The target was the bacterial small ribosomal subunit protein bS18.

Target sequence: MRNAGGAKHCRFTQNPELVKEIDYKNTNFLRKFITERGKILPSRISGNSAKYQRLVSREIRKARTMALLPYCATEY

Starting antibody Fv, numbered sequentially along each chain: VH: QVQLVQSGAEVKKPGASVKVSCKASGYTFTGFNVHWVRQAPGQGLEWMGYIAPGVPYTKYNEKFRGKATMTSDTSASTAYMELSSLRSDDTAVYYCARTSAWRSNFAYWGQGTTVTVSS VL: DIVMTQSPSTLSASVGDRVTITCKASQDVFNDLAWYQQKPGKAPKLLISDFDILQSGVPSRFSGSGSGTEFTLTISSLQPDDFATYFCQQDASNPWTFGQGTKLEIK

Predicted complex (target, then binder):
């Protein structure tokens, strides 16, 4: 059973320095918040607070627009 | 097939520099970061940082900031890491690595480049 | 930096044994834990991502478990090909760090 750090609300609250990793250019970090099919994880799964979920989602969409991340994978 | 092929072994004297290459094939080079990981003789693995080709963007382990410089040539699908002011404790195998498509873990590795620094 | 501590450092076992390697993180690493196998002279090979997701082509006798700060790699029935050094790695926080390794030797 997966535990997304259940005693803590959000990795960004626990480690504020991680906020600077939320950047469309930093695709390795952003991939933590998408599924194998490229869908953005909902906040209950990611563990992100509403604020940081919005920021993460925004940067993922920006990376998709810039062709740095795919929108959806149909094969792998 | 995803493949990372690194340049050959280097023997250097203290104070010199070395530039290790990592030629990528089998995927869109600008779509993934290239990471560098070192392993000193008989020791564990140490993450040094990465380059996101095509942007470009680099992220360093602060331990190696100023020691390592990561660059890329997108027309050659090649990543580079230059180590400056070499010391004997820079002796190690240096790997380039790429993550899987959907995870932040190293699914693909180069064969490693041994850098030996001796006086 | 998040320190990753593996135990044991060396493990002697026989073919057919069930072996368990533990990795303890100095801080919560959430699910961001991977396991690698490395044989002498070779690059590491990814076995498990996200603490319990087995990589394609990795035998099902390998499994991962744990949460937060303590994680376990299990080999249910040891095979000759499994004698190697094993590393855990966190990618929750910069810098990304590896455990010191566990050398699995034939008894």
């Amino acid at each position: 059973m997966r535990n997304a750090g259940g005693a803590k609300h959000c990795r960004f609250t626990q480690n504020p320095e991680l906020v600077k990793e939320i950047d469309y250019k930093n695709t390795n970090f952003l991939r933590k918040f998408i599924t194998e099919r490229g869908k953005i994880l909902p906040s209950r799964i990611s563990g992100n607070s509403a604020k940081y979920q919005r920021l993460v989602s925004r940067e993922i969409r920006k990376a998709r627009t810039m062709a740095l991340l795919p929108y959806c994978a149909t094969e792998y | 097939q995803v493949q990372l092929v690194q340049s050959g072994a280097e023997v250097k004297k203290p104070g010199a520099s070395v530039k290790v290459s990592c030629k990528a094939s089998g995927y869109t080079f600008t779509g993934f970061n290239v990471h560098w990981v070192r392993q000193a003789p008989g020791q564990g693995l140490e993450w040094m940082g990465y380059i996101a080709p095509g942007v470009p963007y680099t992220k360093y382990n602060e331990k190696f900031r100023g020691k390592a410089t990561m660059t890329s040539d997108t027309s050659a699908s090649t990543a580079y890491m230059e180590l400056s002011s070499l010391r004997s404790d820079d002796t190690a195998v240096y790997y380039c690595a790429r993550t899987s498509a959907w995870r932040s873990n190293f699914a693909y590795w180069g064969q490693g480049t041994t850098v030996t620094v001796s006086s | 930096d998040i320190v990753m501590t593996q135990s044991p450092s060396t493990l002697s076992a026989s073919v057919g044994d069930r072996v368990t390697i533990t990795c303890k993180a100095s801080q919560d690493v959430f699910n961001d834990l991977a396991w690698y196998q490395q044989k002498p002279g070779k690059a590491p090979k990814l076995l498990i991502s996200d603490f319990d997701i087995l990589q394609s082509g990795v035998p099902s006798r390998f499994s991962g478990s744990g949460s937060g700060t303590e994680f376990t790699l299990t080999i249910s029935s040891l095979q000759p090909d499994d004698f190697a050094t094993y590393f855990c790695q966190q990618d929750a926080s910069n810098p990304w760090t590896f455990g010191q390794g566990t050398k699995l030797e034939i008894k």

All structures and binding outcomes here were computed, not measured.

## Candidate 1

Heavy-chain V55D and Y57S replaced residues resting on target L68 and K25, and light-chain D52I removed a salt bridge to target R2. Predicted affinity was lowered, so the starting antibody remained the working design. No reliable pose emerged, but lost packing and charge pairing were plausible causes.

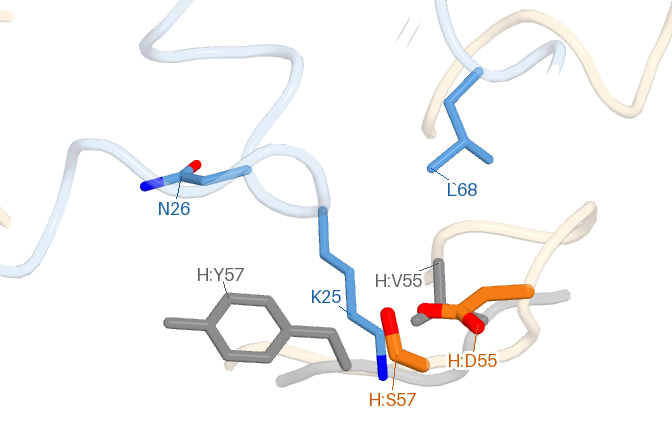
Heavy-chain V55D and Y57S near target K25 and L68, with old side chains gray, new ones orange and target residues blue. Throughout, dashed lines are the polar contacts of just the one model drawn; the text goes by what most predictions agree on, which may be fewer bonds.

## Candidate 2

Heavy-chain G31Y changed a glycine whose backbone hydrogen-bonded to target R31, and heavy-chain T99I a threonine that grazed target N28. The target was predicted to find this a far tighter partner, and both changes entered the working design.

The tyrosine kept the backbone bond and lay against target A67, L68, L69 and P70, while the isoleucine made only glancing contact. Target E21 traded its salt bridge with heavy-chain K59 for a hydrogen bond with light-chain N94. Covering the hydrophobic patch probably helped, although neither change was tested alone.

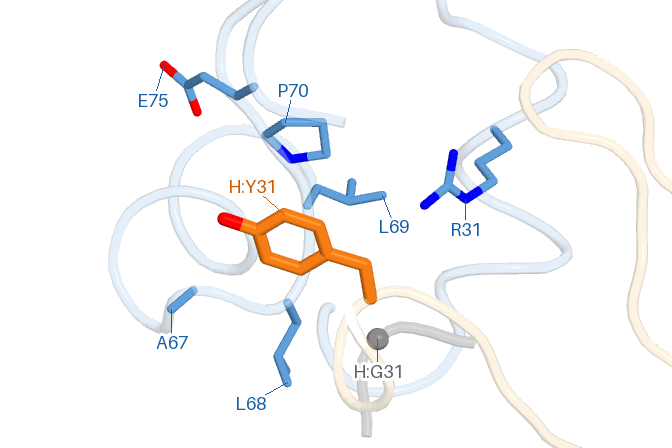
Heavy-chain G31Y beside target R31 and A67 through P70.

## Candidate 3

Heavy-chain Y31G removed that tyrosine, heavy-chain W102F shrank a ring touching target E36, A73 and Y76, and light-chain N31S altered a residue brushing target M1. The affinity prediction went down. The glycine kept only its backbone bond and the phenylalanine reached only target E36, suggesting that less surface was buried.

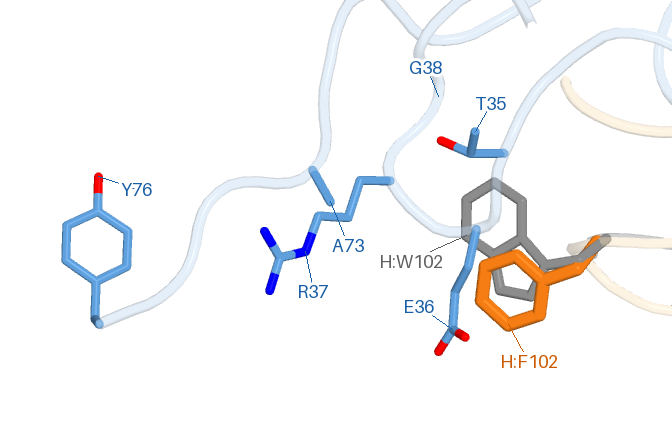
Heavy-chain W102F near target E36, A73 and Y76.

## Candidate 4

Light-chain F30V, D91Q and N94F replaced, respectively, a ring against target R11, a salt bridge to target K32 and a hydrogen bond to target E21. They left a much weaker predicted binder, with no dependable pose. Glutamine lacks aspartate's charge, but any of these losses could have mattered.

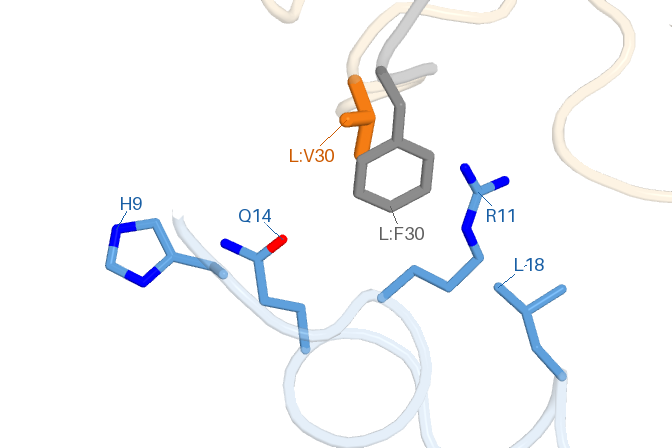
Light-chain F30V near target R11, Q14 and L18.

## Candidate 5

Heavy-chain I99E charged a position skimming target N28 and R31, while heavy-chain W102I removed the ring against target E36, A73 and Y76. The modelled grip was looser than before.

The glutamate paired with target R31, but heavy-chain N33 and H35 lost their hydrogen bonds to target N28, and the isoleucine retained only target E36. The new salt bridge apparently could not repay those losses.

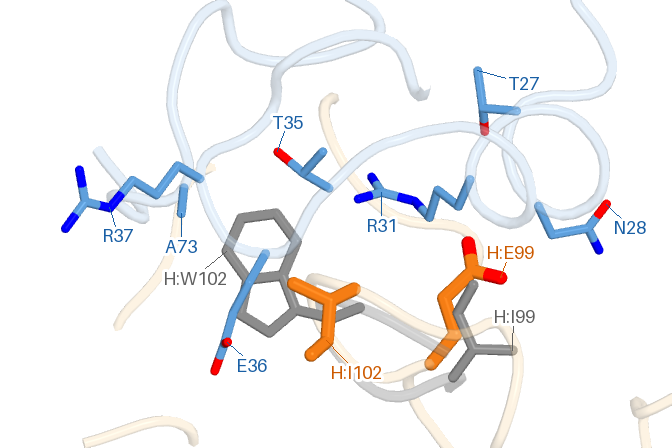
Heavy-chain I99E and W102I near target N28, R31 and E36.

## Candidate 6

Heavy-chain F32R replaced a ring lying on target R31, and heavy-chain N33P a hydrogen-bond partner of target N28. Relative to the working design, predicted affinity fell. The arginine bonded to the backbone of target E75 but sat near the positive target R31, while proline lost the hydrogen bond. Repulsion and the missing bond may both have contributed.

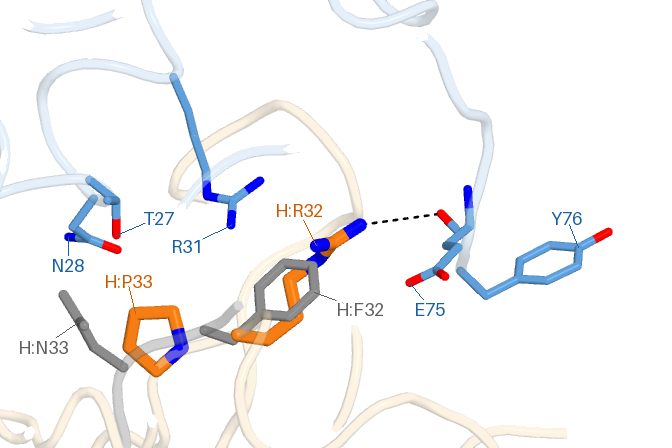
Heavy-chain F32R and N33P near target N28, R31 and E75.

## Candidate 7

Light-chain F51Y, D91G and N94G changed residues that grazed target M1, paired with target K32 and hydrogen-bonded to target E21, respectively. The target was expected to find this a far looser partner. The complex could not be placed with confidence; lost polar contacts and a floppier loop were possible reasons.

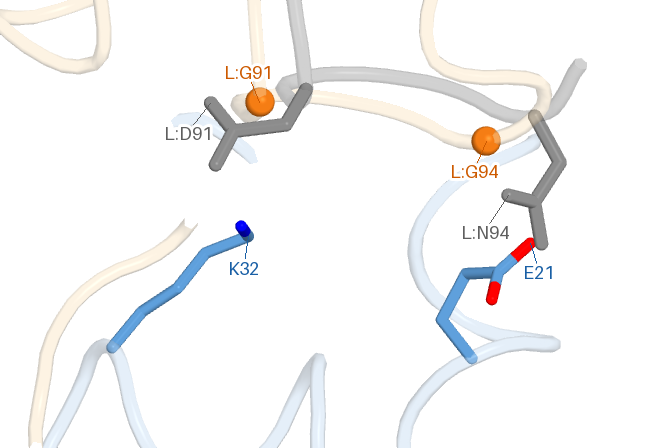
Light-chain D91G and N94G near target E21 and K32.

## Candidate 8

Heavy-chain Y31G, A101Q and W102Y changed the tyrosine on the hydrophobic patch, an alanine backbone-bonded to target R31, and the tryptophan against target E36, A73 and Y76. Computed affinity went sharply down. Without a trustworthy pose, uncovering the patch was only a suspected cause.

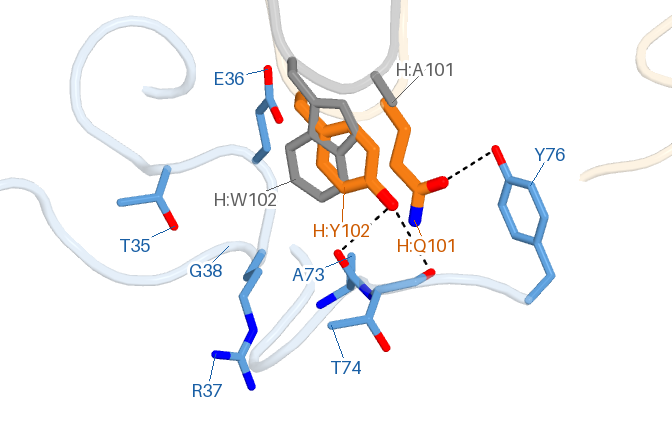
Heavy-chain A101Q and W102Y near target E36, A73 and Y76.

## Candidate 9

Heavy-chain V55I enlarged a residue touching target K25 and L68, heavy-chain W102Y changed the ring against target E36, A73 and Y76, and light-chain A92V enlarged one just reaching target L18, F29 and K32. Together they made a stronger predicted binder, which became the working design.

The isoleucine kept its partners, the tyrosine settled against target T35 and E36, and the valine packed against target L18. Light-chain F30 also reached target Q14. Slightly larger aliphatic groups may have filled space better, though no change was isolated.

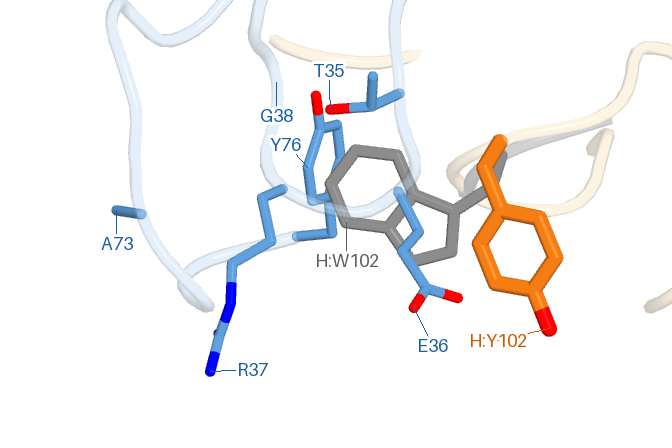
Heavy-chain W102Y near target T35, E36 and Y76.

## Candidate 10

Heavy-chain A101Q replaced an alanine that bonded to target R31 through its backbone and now touched target Y76; light-chain N94S shortened a residue now only brushing target E21 and N26. The predicted grip loosened.

The serine hydrogen-bonded to target E21, but the glutamine missed target Y76 and heavy-chain N33 let go of target N28. The larger side chain may have shifted the neighbouring loops.

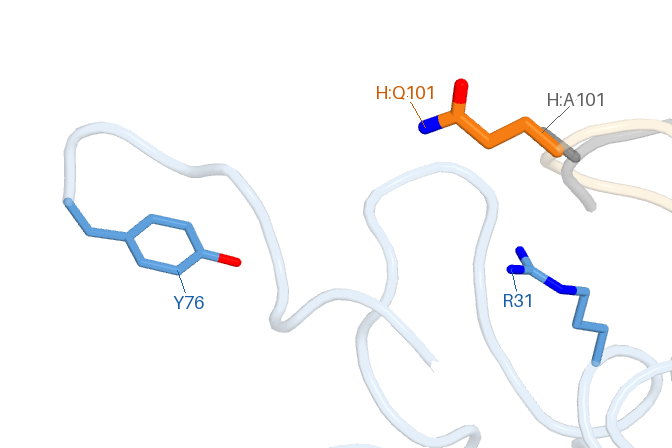
Heavy-chain A101Q near target R31 and Y76.

## Candidate 11

Heavy-chain A101Q and light-chain N94S returned alongside light-chain F51G, which removed a ring with no stable target contact. Predicted affinity was again below the working design's. The serine bonded to target E21 and the glutamine kept target Y76, so losing the latter contact could not explain both results. Both candidates did lose heavy-chain N33's packing against target N28, a likelier common cause.

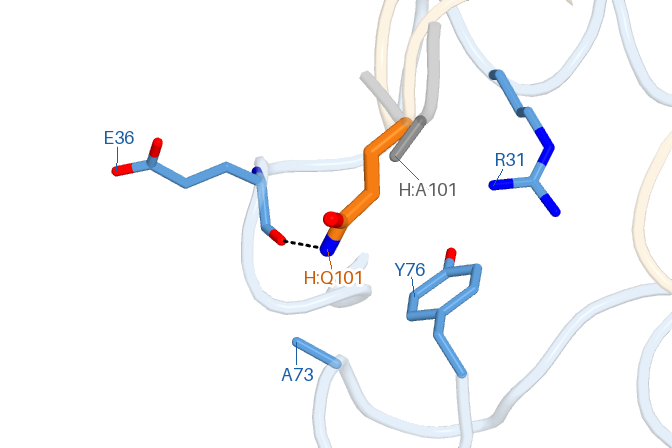
Heavy-chain A101Q near target R31, E36 and Y76.

## Candidate 12

Heavy-chain N105P and F106L changed residues without lasting target contacts, and light-chain N94S the asparagine skimming target E21 and N26. The target was predicted to find this a tighter partner, and all three joined the working design.

The serine's backbone bonded to target E21, while the proline and leucine still made no regular contact. Since the serine also appeared in weaker candidates, contacts did not fully explain the gain; proline may have steadied CDR-H3.

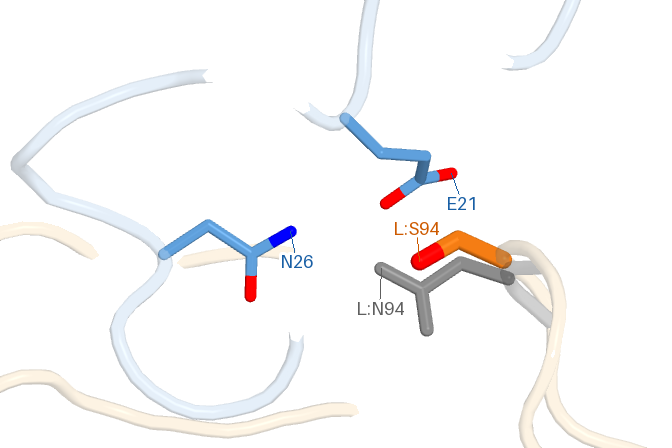
Light-chain N94S near target E21 and N26.

## Candidate 13

Heavy-chain Y31G removed the ring on target A67 through P70, and heavy-chain Y102F took the hydroxyl from the ring on target T35 and E36. The affinity prediction dropped. Phenylalanine preserved its contacts, whereas glycine left the patch bare and heavy-chain I99 lost packing against target N28. That made the glycine the likelier cause.

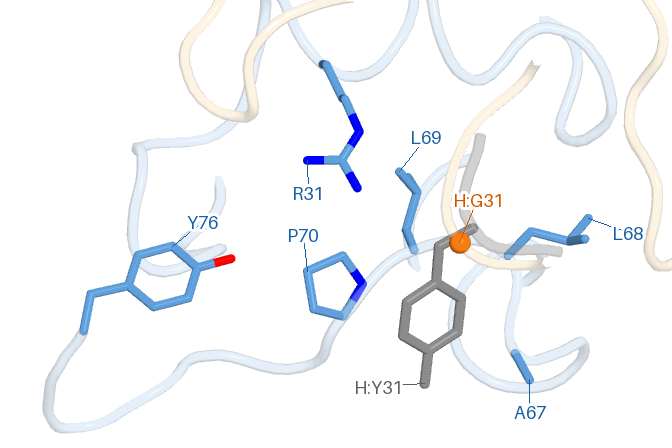
Heavy-chain Y31G beside target R31 and A67 through P70.

## Candidate 14

Heavy-chain N33S shortened a residue bonded to and packed against target N28, and light-chain F51G removed a ring now resting on target R2. They left a weaker predicted binder. Serine kept the hydrogen bond, but packing vanished at both positions, as did light-chain S94's bond to target E21. Close fit apparently mattered alongside hydrogen bonding.

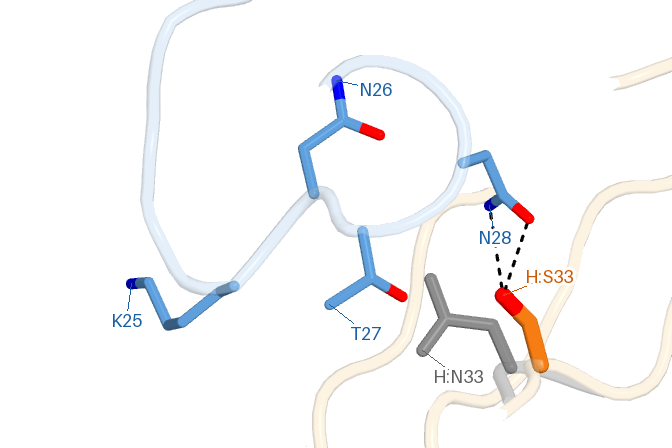
Heavy-chain N33S near target K25 through N28.

## Candidate 15

Heavy-chain S104E and light-chain D91Y replaced a hydrogen-bond partner and a salt-bridge partner of target K32, while light-chain V92F enlarged the residue on target L18. The modelled grip was far looser.

The glutamate formed its own salt bridge to target K32, and the phenylalanine spread over target R11, N15 and L18. However, the tyrosine kept only the backbone bond, and light-chain F30, D32 and S94 lost contacts. The bulky rings may have disturbed the light chain's fit more than a relocated charge could offset.

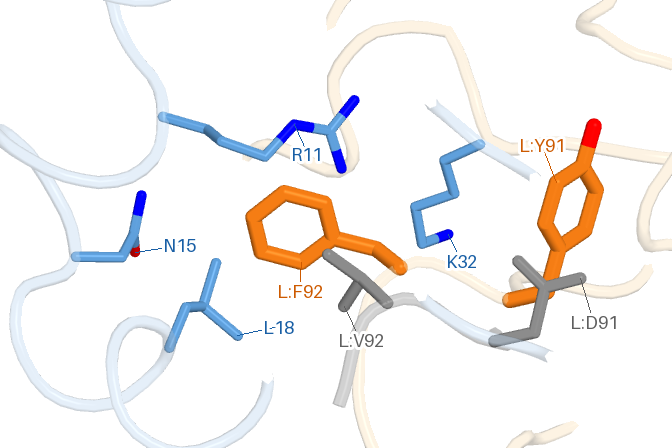
Light-chain D91Y and V92F near target R11, N15, L18 and K32.

## Candidate 16

Heavy-chain Y57D removed a ring lying along target K25, and heavy-chain Y102T one against target T35 and E36. Predicted affinity was greatly lowered. The aspartate scarcely reached the lysine despite its opposite charge, and the threonine held only target E36. Both sites seemed to benefit from broad aromatic surfaces.

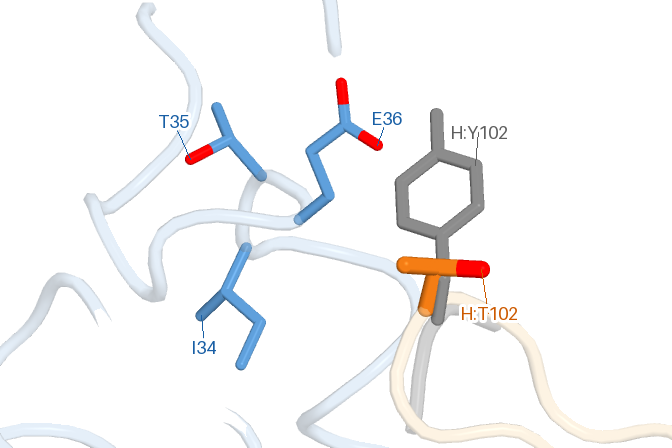
Heavy-chain Y102T near target I34, T35 and E36.

## Candidate 17

Heavy-chain N33L and H35F replaced hydrogen-bond partners of target N28, and heavy-chain I55W enlarged the residue on target K25 and L68. The target was expected to find this a much looser partner. Leucine and phenylalanine touched target N28 without bonding to it, while tryptophan additionally reached target Y24 and M66. Burying an amide without polar partners was probably costly, though the tryptophan's bulk could also have hurt.

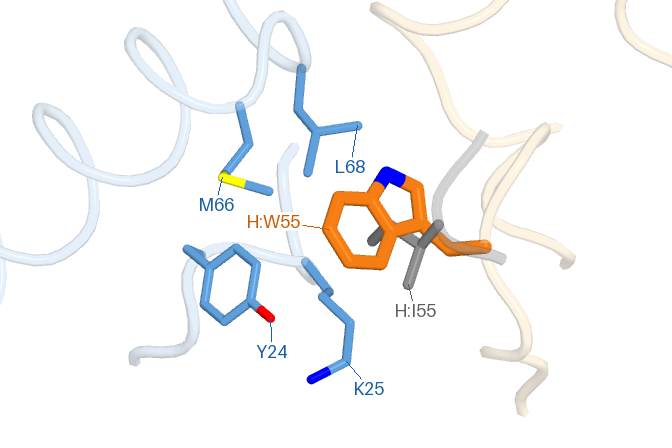
Heavy-chain I55W near target Y24, K25, M66 and L68.

## What the predictions favored

Candidate 12 was the best overall, predicted to bind far better than the start, with moderate confidence in its interface. It carried heavy-chain G31Y, V55I, T99I, W102Y, N105P and F106L, plus light-chain A92V and N94S.

Final sequence: VH: QVQLVQSGAEVKKPGASVKVSCKASGYTFTYFNVHWVRQAPGQGLEWMGYIAPGIPYTKYNEKFRGKATMTSDTSASTAYMELSSLRSDDTAVYYCARISAYRSPLAYWGQGTTVTVSS VL: DIVMTQSPSTLSASVGDRVTITCKASQDVFNDLAWYQQKPGKAPKLLISDFDILQSGVPSRFSGSGSGTEFTLTISSLQPDDFATYFCQQDVSSPWTFGQGTKLEIK

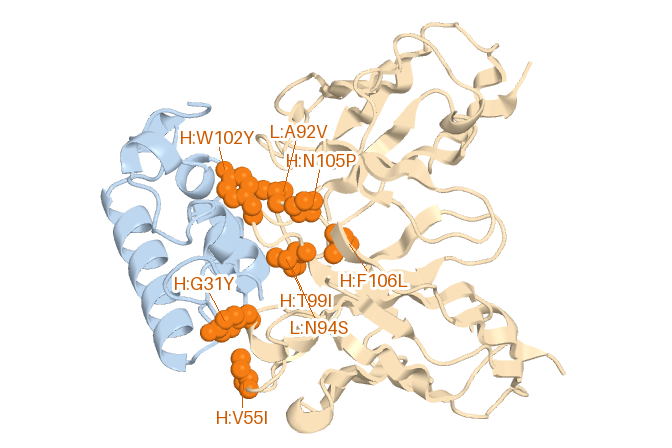
The final complex, with the target pale blue, the binder pale orange and side chains differing from the start as orange spheres.

Changes always came in groups, so preferences at single positions remained inferences. On the heavy chain, the predictions favored tyrosine at 31 over target A67 through P70, and aromatic rings at 32, 57 and 102 against target R31, K25 and E36, respectively. They also favored polar heavy-chain N33 and H35 around target N28, a medium aliphatic residue at heavy-chain 55 and a small one at heavy-chain 101.

On the light chain, the best model paired aspartates at 32, 52 and 91 with the target's basic R2, R11 and K32, and set valine at 92 against target L18. Every candidate that replaced light-chain D91 fared far worse. The predictions argued against stripping interface rings, surrounding target N28 with nonpolar groups in place of its bonding partners, putting positive charge beside target R31, or gaining a salt bridge at the cost of existing contacts.